The target was a lipocalin-like domain-containing protein from Sphingobacteriales.

Target sequence: MKIFKNLMVAFLLFGALSACKKSEGGDTQIGSGSMSAKVDGKDWTAGLAVQASKAGGVLALGGTGNGAQININIIAYSGPKSYPLGGPATGINPNQAIYTITNPLPPVAYNTMVGLGNGSLNVTKDEGGYVEGTFSYTARNQAGVTVTITDGKFKAKVQ

Starting binder sequence: SEEEVDEVYRLYVAVVLGNRPMRKRMLKAEYKAESDDDDDDDEEEIEEALAEIMQAILDDLEDSRREAKRRLRAAQ

Co-folded model of the target and the binder:
Amino acid sequence: MKIFKNLMVAFLLFGALSACKKSEGGDTQIGSGSMSAKVDGKDWTAGLAVQASKAGGVLALGGTGNGAQININIIAYSGPKSYPLGGPATGINPNQAIYTITNPLPPVAYNTMVGLGNGSLNVTKDEGGYVEGTFSYTARNQAGVTVTITDGKFKAKVQ
Amino acid sequence: SEEEVDEVYRLYVAVVLGNRPMRKRMLKAEYKAESDDDDDDDEEEIEEALAEIMQAILDDLEDSRREAKRRLRAAQ
């Protein structure tokens, strides 16, 4: 039994990529959203670059602060509900969460592809041009080191 | 299966590449928040940092692809 509809998902992602950006210059227009979490138990806040995109049926979230970025991508977004991030060891989850240390350089990235299993993004509100919700996940880097993101909260303008 | 790992890997890569414009905006905002000087027209510095960040993310995904296959083989 196949876990994913590969042809449909690949088609949607290609559509999302081709519908990405049309404007040039002045592309620093940032909505008045918010994002916060605990990163390994320490407070993390992103107040400046919180944004969302729905192109091609993918909900993409992004926020930056304190020398790090959090990004979450929900492949088959279908409105307010809970979405898994990272699956059990025997399954593969198409939804992706990333934590990237961008300062200091060189950057270090963590992802949920080979995760410990219990991450989620819960969308509680999708109206008025904003998405709101909560998230948590555990991500792993190339050295096998994990980072645990808890108490995640967001409100992001959909662009 | 290992085929499913490769399919999901390619999906993740495509999404990461498609998110490059969002990640550039995030990086620009991060640099402005950490500095009050007038470096905001240094496009070359931003592009170099972005390329390093994108490469780190893609390398991490490739490592995850290899680890997922290793775990599948160990379970057989």

All structures and shifts in binding described here were computed, and none was checked by experiment.

The first variant combined Met26Gln in the binder's first helix with Glu52Met in its second. Met26 had rested on the target's Ala49, Gly62 to Thr64 and Gln69, and Glu52 on target Pro107. The predicted result was an improvement, and this became the baseline. Gln26 hydrogen-bonded to the target's Gly63 backbone, Thr64 and Asn71, while Met52 lay along its Leu105, Pro106 and Pro107. An amide plausibly suited those polar strands, and methionine that nonpolar loop, though their contributions could not be separated.

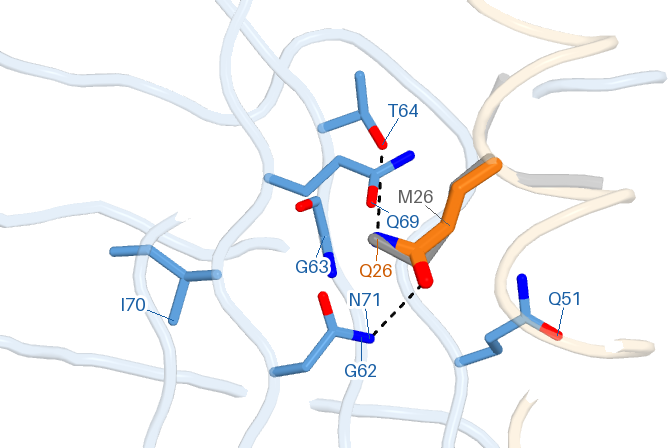
Met26Gln beside target Gly63, Thr64 and Asn71, with the old side chain gray, the new one orange and target residues blue. Each close-up shows one of several predicted models, with close polar atoms joined by dashes; the discussion ignores those that don't recur across predictions.

Next came Arg23Ile and Ala56Glu. Arg23, in the first helix, had hydrogen-bonded to target Gln69 and Asn71; Ala56, in the second, had touched target Pro107. With both applied, predicted binding was enhanced, and the pair was kept. Ile23 only grazed arginine's former partners, but Glu56 stretched along target Pro107 to Ala109 and hydrogen-bonded to the Ala109 backbone and Gln142. That added reach may have outweighed the bonds given up.

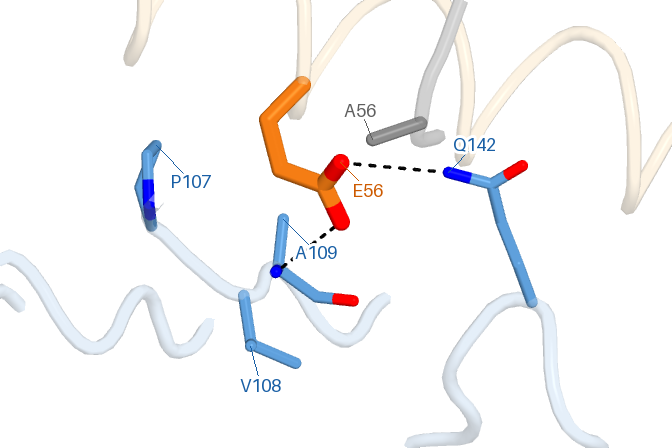
Ala56Glu with target Pro107, Val108, Ala109 and Gln142.

Ala14Arg changed a first-helix residue that had no lasting contact with the target. Afterwards, computed affinity was about level with the baseline, which stayed in place. Arginine found no steady partner either, probably explaining why its size and charge mattered so little.

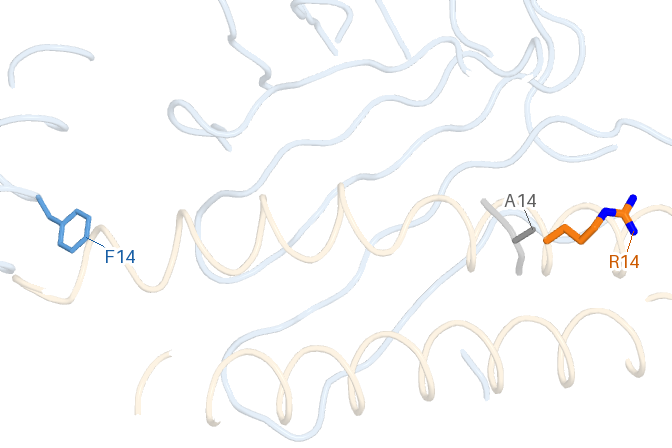
Ala14Arg shown with target Phe14.

Ile23Val and Glu56Asp shortened two side chains, one skimming target Gln69 and Asn71, the other lying along target Pro107 to Ala109 and reaching Gln142. The prediction amounted to a large setback, and neither was kept. Val23 merely brushed target Gln69. Asp56 retained the bond to the target's Ala109 backbone but lost the packing and the Gln142 bond. Aspartate may simply have been too short, although valine could have shared the blame.

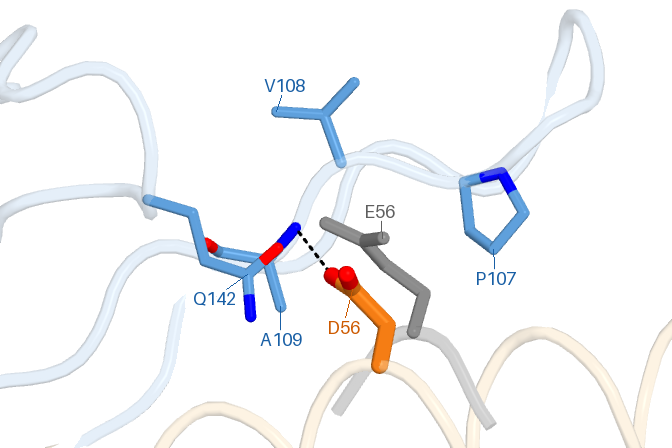
Glu56Asp beside target Pro107 to Ala109 and Gln142.

Glu56Ala was then paired with Asp63Gly, farther along the second helix. Glu56 had linked target Ala109 and Gln142, while Asp63 had formed a salt bridge with target Arg140 and leaned on Gln142. With these changes, modelled binding was reduced, so the baseline stood. Ala56 reached only target Pro107, Gly63 hardly met target Gln142, and the binder shifted. Lost polar contacts were a likely cause, perhaps compounded by glycine's tendency to loosen helices.

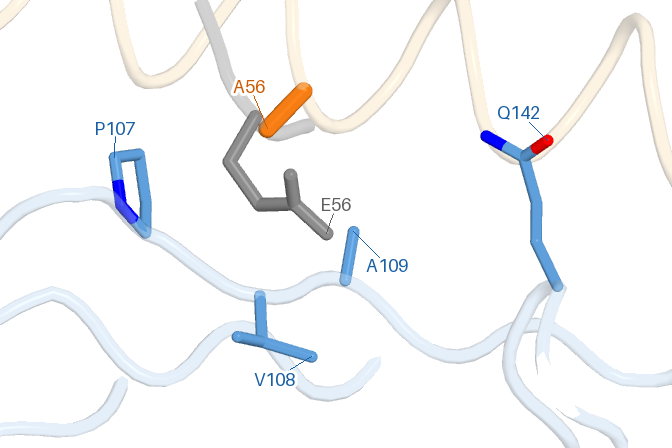
Glu56Ala with target Pro107 to Ala109 and Gln142.

Ile57Leu altered a second-helix residue in faint contact with target Ile98, Thr100 and Ala109. After the swap, predicted affinity roughly matched the baseline, and isoleucine stayed. Leu57 settled against target Ile98, but the binder moved, its Val8 exchanging target Ile92 for Pro94. The gains and losses seem to have cancelled.

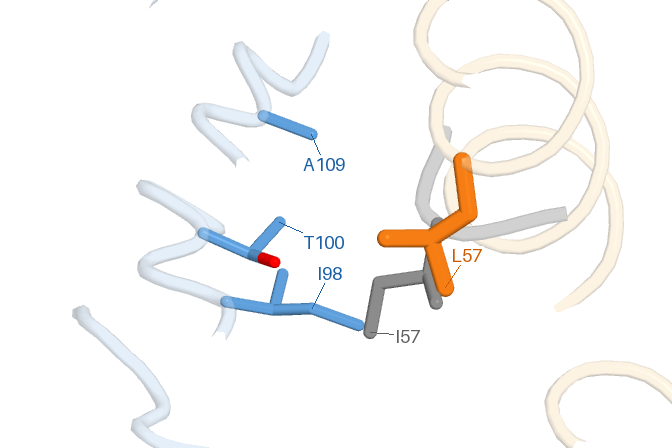
Ile57Leu among target Ile98, Thr100 and Ala109.

Glu56Met, made alone, replaced the glutamate that covered target Pro107 to Ala109 and bonded to the Ala109 backbone and Gln142. The computed verdict was a large setback, and the change was dropped. Methionine preserved the packing without those hydrogen bonds. On the other helix, binder Tyr12 also lost its hold on target Asn95 and Gln96, so the penalty in this background may have reflected that wider loosening as well as the local chemistry.

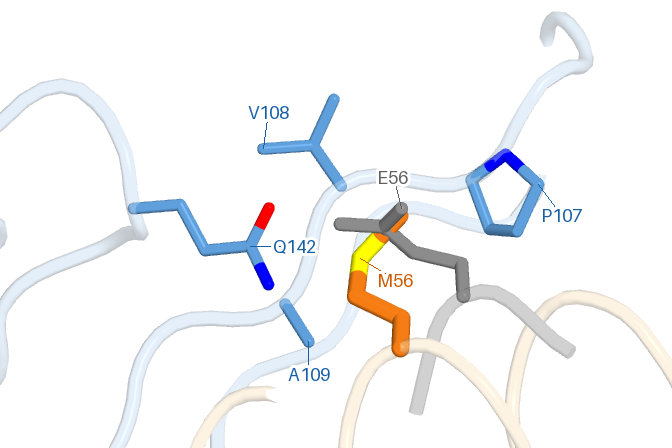
Glu56Met alongside target Pro107 to Ala109 and Gln142.

Asp60Ile and Ser64Tyr changed neighboring turns of the second helix. Asp60 had hydrogen-bonded to the target backbone at Tyr110, Asn111 and Gln142, and to the Asn111 side chain; Ser64 had bonded to target Asn111 and touched Met113. With both in place, expected binding fell sharply, and the variant was discarded. No reliable bound arrangement emerged, so new contacts could not be read. Isoleucine's side chain cannot hydrogen-bond and tyrosine needs far more room than serine; either might have disrupted the site.

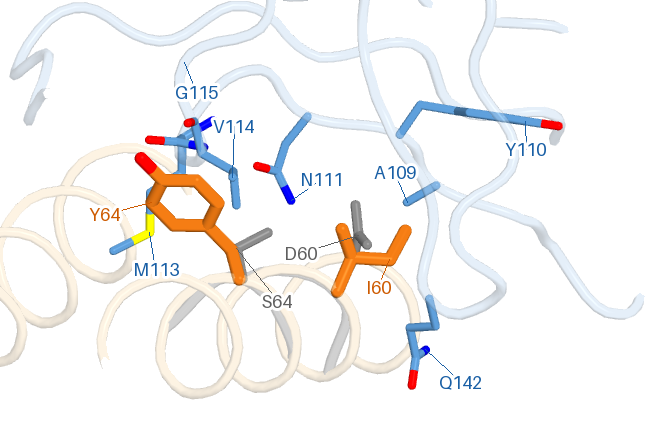
Asp60Ile and Ser64Tyr overlaid on the baseline pose, near target Tyr110, Asn111, Met113 and Gln142.

Tyr12Asn changed a first-helix residue that had bonded to the target backbone from Asn93 to Asn95 and nestled against Pro94, Asn95, Gln96 and Met113 there. After this change, the binder showed a large predicted loss of affinity, and tyrosine was retained. The variant could not be placed on the target with confidence. Asparagine, though polar, presumably lacked the reach and ring surface to engage that loop.

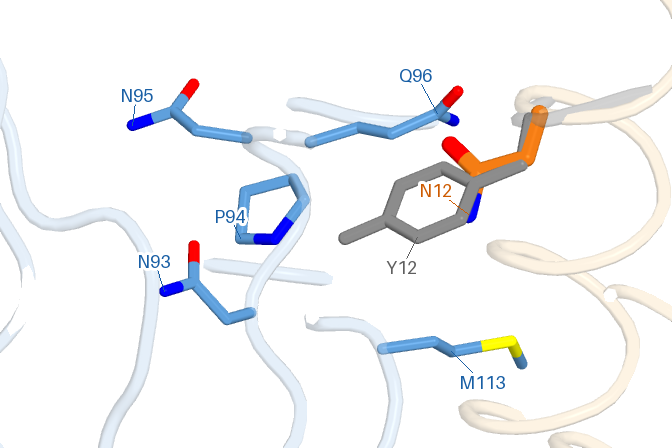
Tyr12Asn superimposed on the baseline pose, with target Asn93 to Gln96 and Met113.

Ser1Ala came with Asp63Ala. Ser1, at the binder's tip, had no regular partner, whereas Asp63 had paired with target Arg140 and touched Gln142. Overall the prediction was neutral, and the baseline was unchanged. Ala1 made no steady contact, and Ala63 still met target Gln142 without the salt bridge. That charge pair therefore looked dispensable, as salt bridges competing with water often are.

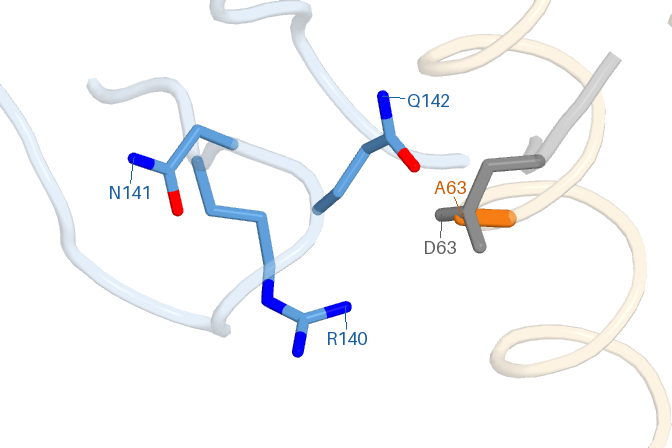
Asp63Ala beside target Arg140, Asn141 and Gln142.

Glu56Val and Arg65Phe both lay in the second helix, where Glu56 had bonded to target Ala109 and Gln142 and Arg65 had just reached target Met113. With the two applied, computed binding weakened, and both were set aside. Val56 touched target Pro107 and Ala109 without hydrogen bonds, and Phe65 found target Val114. A short, branched residue may have fitted position 56 poorly, though its effect was not isolated.

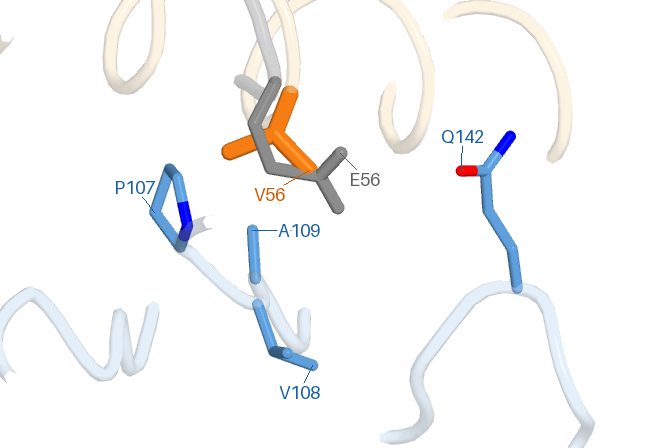
Glu56Val with target Pro107 to Ala109 and Gln142.

Val15Tyr and Glu30Tyr put two aromatic rings on the first helix. Val15 had sat against target Asn73, and Glu30 had lightly touched target Thr64 and Gly67. After these changes, predicted affinity lay far below the baseline, which was retained. There was no trustworthy pose to inspect. Crowding at position 15 was one possibility, but either tyrosine could have been responsible.

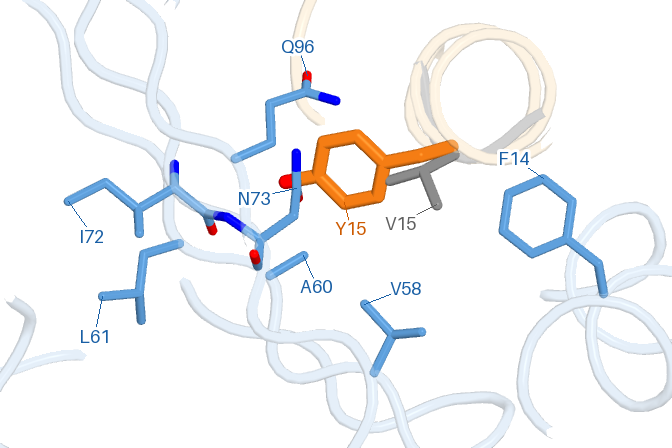
Val15Tyr laid onto the baseline pose, near target Val58, Ala60, Asn73 and Gln96.

Val5Leu accompanied Tyr12Trp in the same helix. Val5 had skimmed target Ile92 and Met113, while Tyr12 had both packed against and bonded to the target loop around Pro94. The modelled outcome was a large setback, and neither change survived. Leu5 remained peripheral. Trp12 spread onto target Asn111 and Thr112 and kept the Pro94 backbone bond, but lost those to Asn93 and Asn95. Extra surface apparently did not replace tyrosine's hydrogen bonding, although leucine may have contributed.

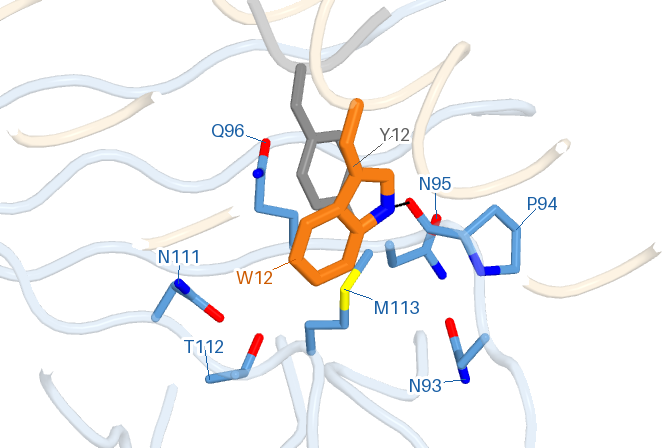
Tyr12Trp amid target Asn93 to Gln96 and Asn111 to Met113.

Leu27Thr replaced a first-helix leucine that had scarcely touched target Gln69. With threonine there, predicted binding was enhanced, and this became the new baseline. Thr27 hydrogen-bonded to that glutamine, while binder Gln26 and Tyr9 gained bonds to the target backbone at Ile70 and Val114, respectively. A small hydroxyl-bearing side chain probably made a better neighbor for the target's amide than leucine had.

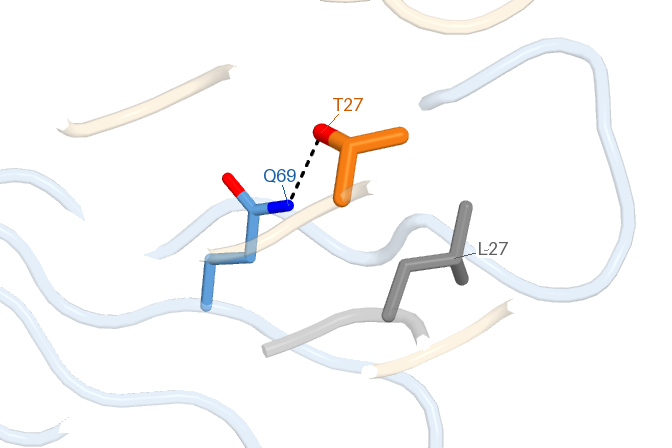
Leu27Thr next to target Gln69.

Val15Ile and Glu56Phe followed. Val15 had rested on target Asn73, and Glu56 still held its bonds to target Ala109 and Gln142. After the pair, the binder showed a computed loss of affinity, so the baseline remained. Ile15 extended to target Val58 and Ile75, whereas Phe56 lay on target Pro106 and Pro107 with no hydrogen bonds. Binder Asp60 also lost some contact. Loosening along the second helix seemed the likelier cause, without clearing isoleucine.

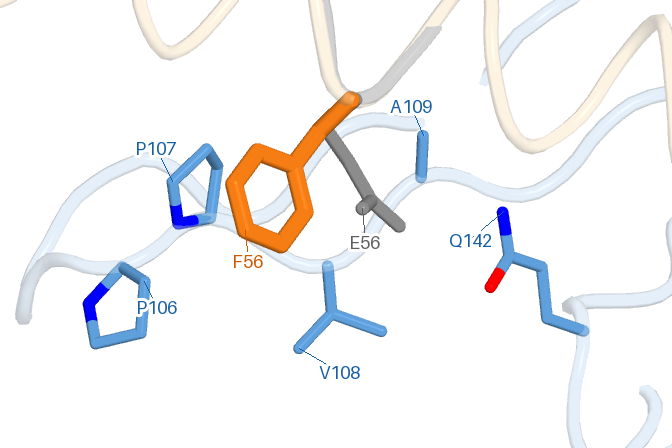
Glu56Phe beside target Pro106 to Ala109 and Gln142.

Leu11Ile was combined with Glu56Met. Leu11, in the first helix, had touched target Ile75 and Pro94, and Glu56 had spanned target Pro107 to Ala109 and Gln142. In sum, the change was predicted to be neutral, and it was not adopted. Ile11 kept only target Ile75, and Met56 again packed without hydrogen bonding. This time binder Tyr12 lost no contacts. Both Ile11 and Thr27 distinguished this from the earlier methionine variant, and the contacts did not settle why it fared differently, but glutamate's bonds were evidently not always essential.

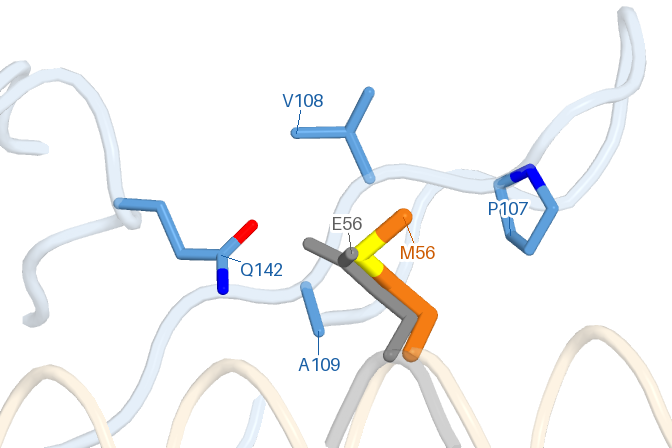
Glu56Met near target Pro107, Val108, Ala109 and Gln142.

Val15Ala trimmed the binder side chain lying against target Asn73. With it applied, expected binding was about maintained, and valine stayed in the baseline. Alanine still reached that asparagine, suggesting that a small nonpolar group was enough here.

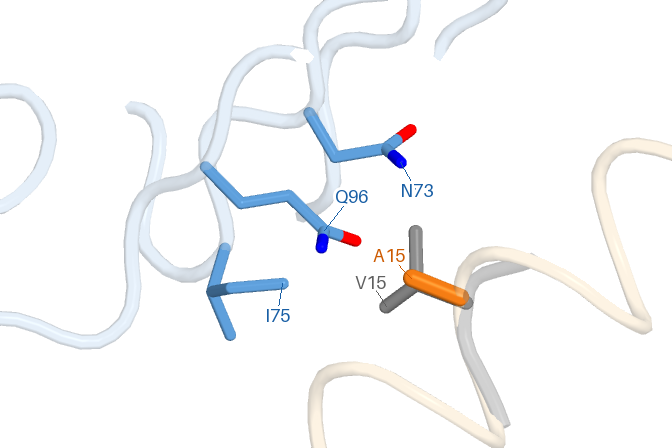
Val15Ala with target Asn73, Ile75 and Gln96, the previous binder overlaid on the new pose.

Gln26Ile exchanged the residue that had packed against target Gly62 and Gln69 and bonded to Asn71 and the Gly63 and Ile70 backbone. Afterwards, modelled affinity was far lower than the baseline's, and glutamine was kept. Ile26 touched target Thr64 and Gln69 but made no hydrogen bonds, and the binder shifted. This single change supported the idea that these strands favored an amide over a nonpolar side chain.

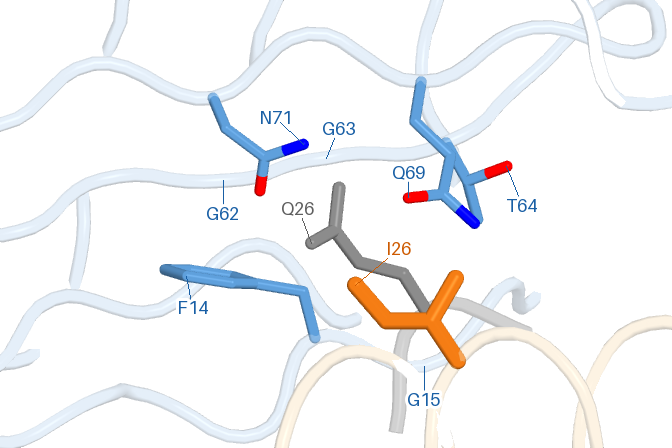
Gln26Ile among target Gly62, Gly63, Thr64, Gln69 and Asn71.

Glu7Leu and Val8Phe lay early in the first helix. Glu7 had no persistent target contact, while Val8 had fitted against target Ile92 and Pro94. The predicted result was a setback, and both were rejected. Leu7 found no partner; Phe8 kept target Pro94 but traded Ile92 for Val114. The binder moved, and its Tyr9 let go of target Val114. The larger ring may have displaced that neighbor, though it was not tried alone.

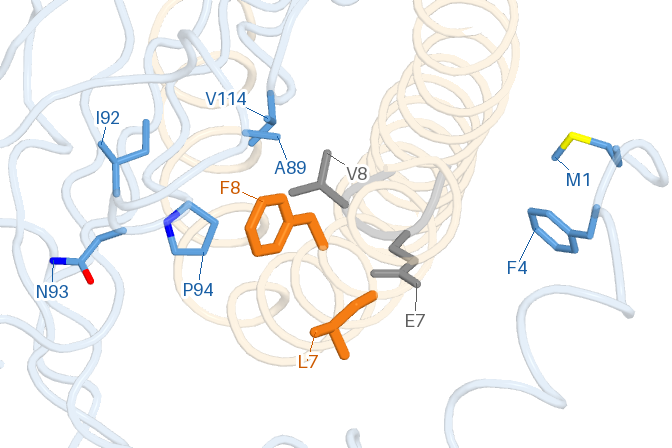
Val8Phe and Glu7Leu with target Ala89, Ile92, Pro94 and Val114.

The best design thus carried Arg23Ile, Met26Gln, Leu27Thr, Glu52Met and Ala56Glu. It was predicted to bind far better than the starting design, with a confidently modelled interface.

Final binder sequence: SEEEVDEVYRLYVAVVLGNRPMIKRQTKAEYKAESDDDDDDDEEEIEEALAMIMQEILDDLEDSRREAKRRLRAAQ

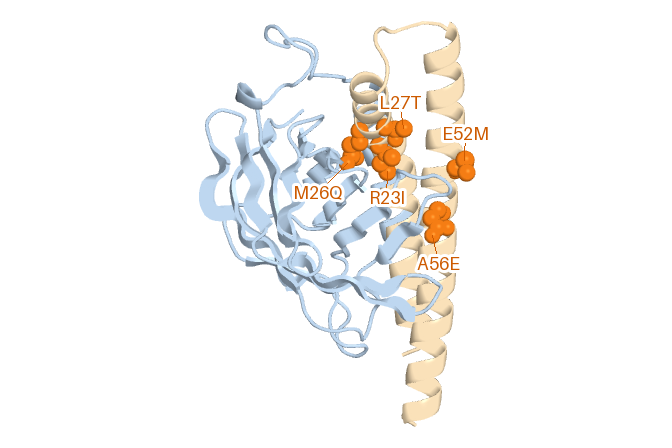
The whole final complex, with the target pale blue, the binder pale orange and side chains that differ from the start as orange spheres.

Taken together, the predictions favored two helices presenting well-placed polar groups, often to the target's backbone. On the first helix, they favored tyrosine at position 12 against the target's Asn93 to Gln96, glutamine at 26 across its Gly63, Ile70 and Asn71, and threonine at 27 beside its Gln69. Each preference was supported by a single change. Binder position 15 accepted valine or alanine, while variants with aromatic rings at 8, or at 15 and 30 together, fared worse, as did those with asparagine or tryptophan at 12.

On the second helix, glutamate was the safest choice at 56, long enough to lie along target Pro107 to Ala109 and reach Gln142. Variants with shorter or aromatic residues there lost predicted affinity, and methionine was tolerated in only one setting. Paired changes also pointed to methionine at 52 against the target's Leu105 to Pro107 loop, and to aspartate at 60 and serine at 64 around its Asn111. Binder position 14 and the salt bridge from 63 appeared to matter little. Above all, the predictions argued against giving up the hydrogen bonds at binder positions 12, 26, 60 and 64 for nonpolar bulk.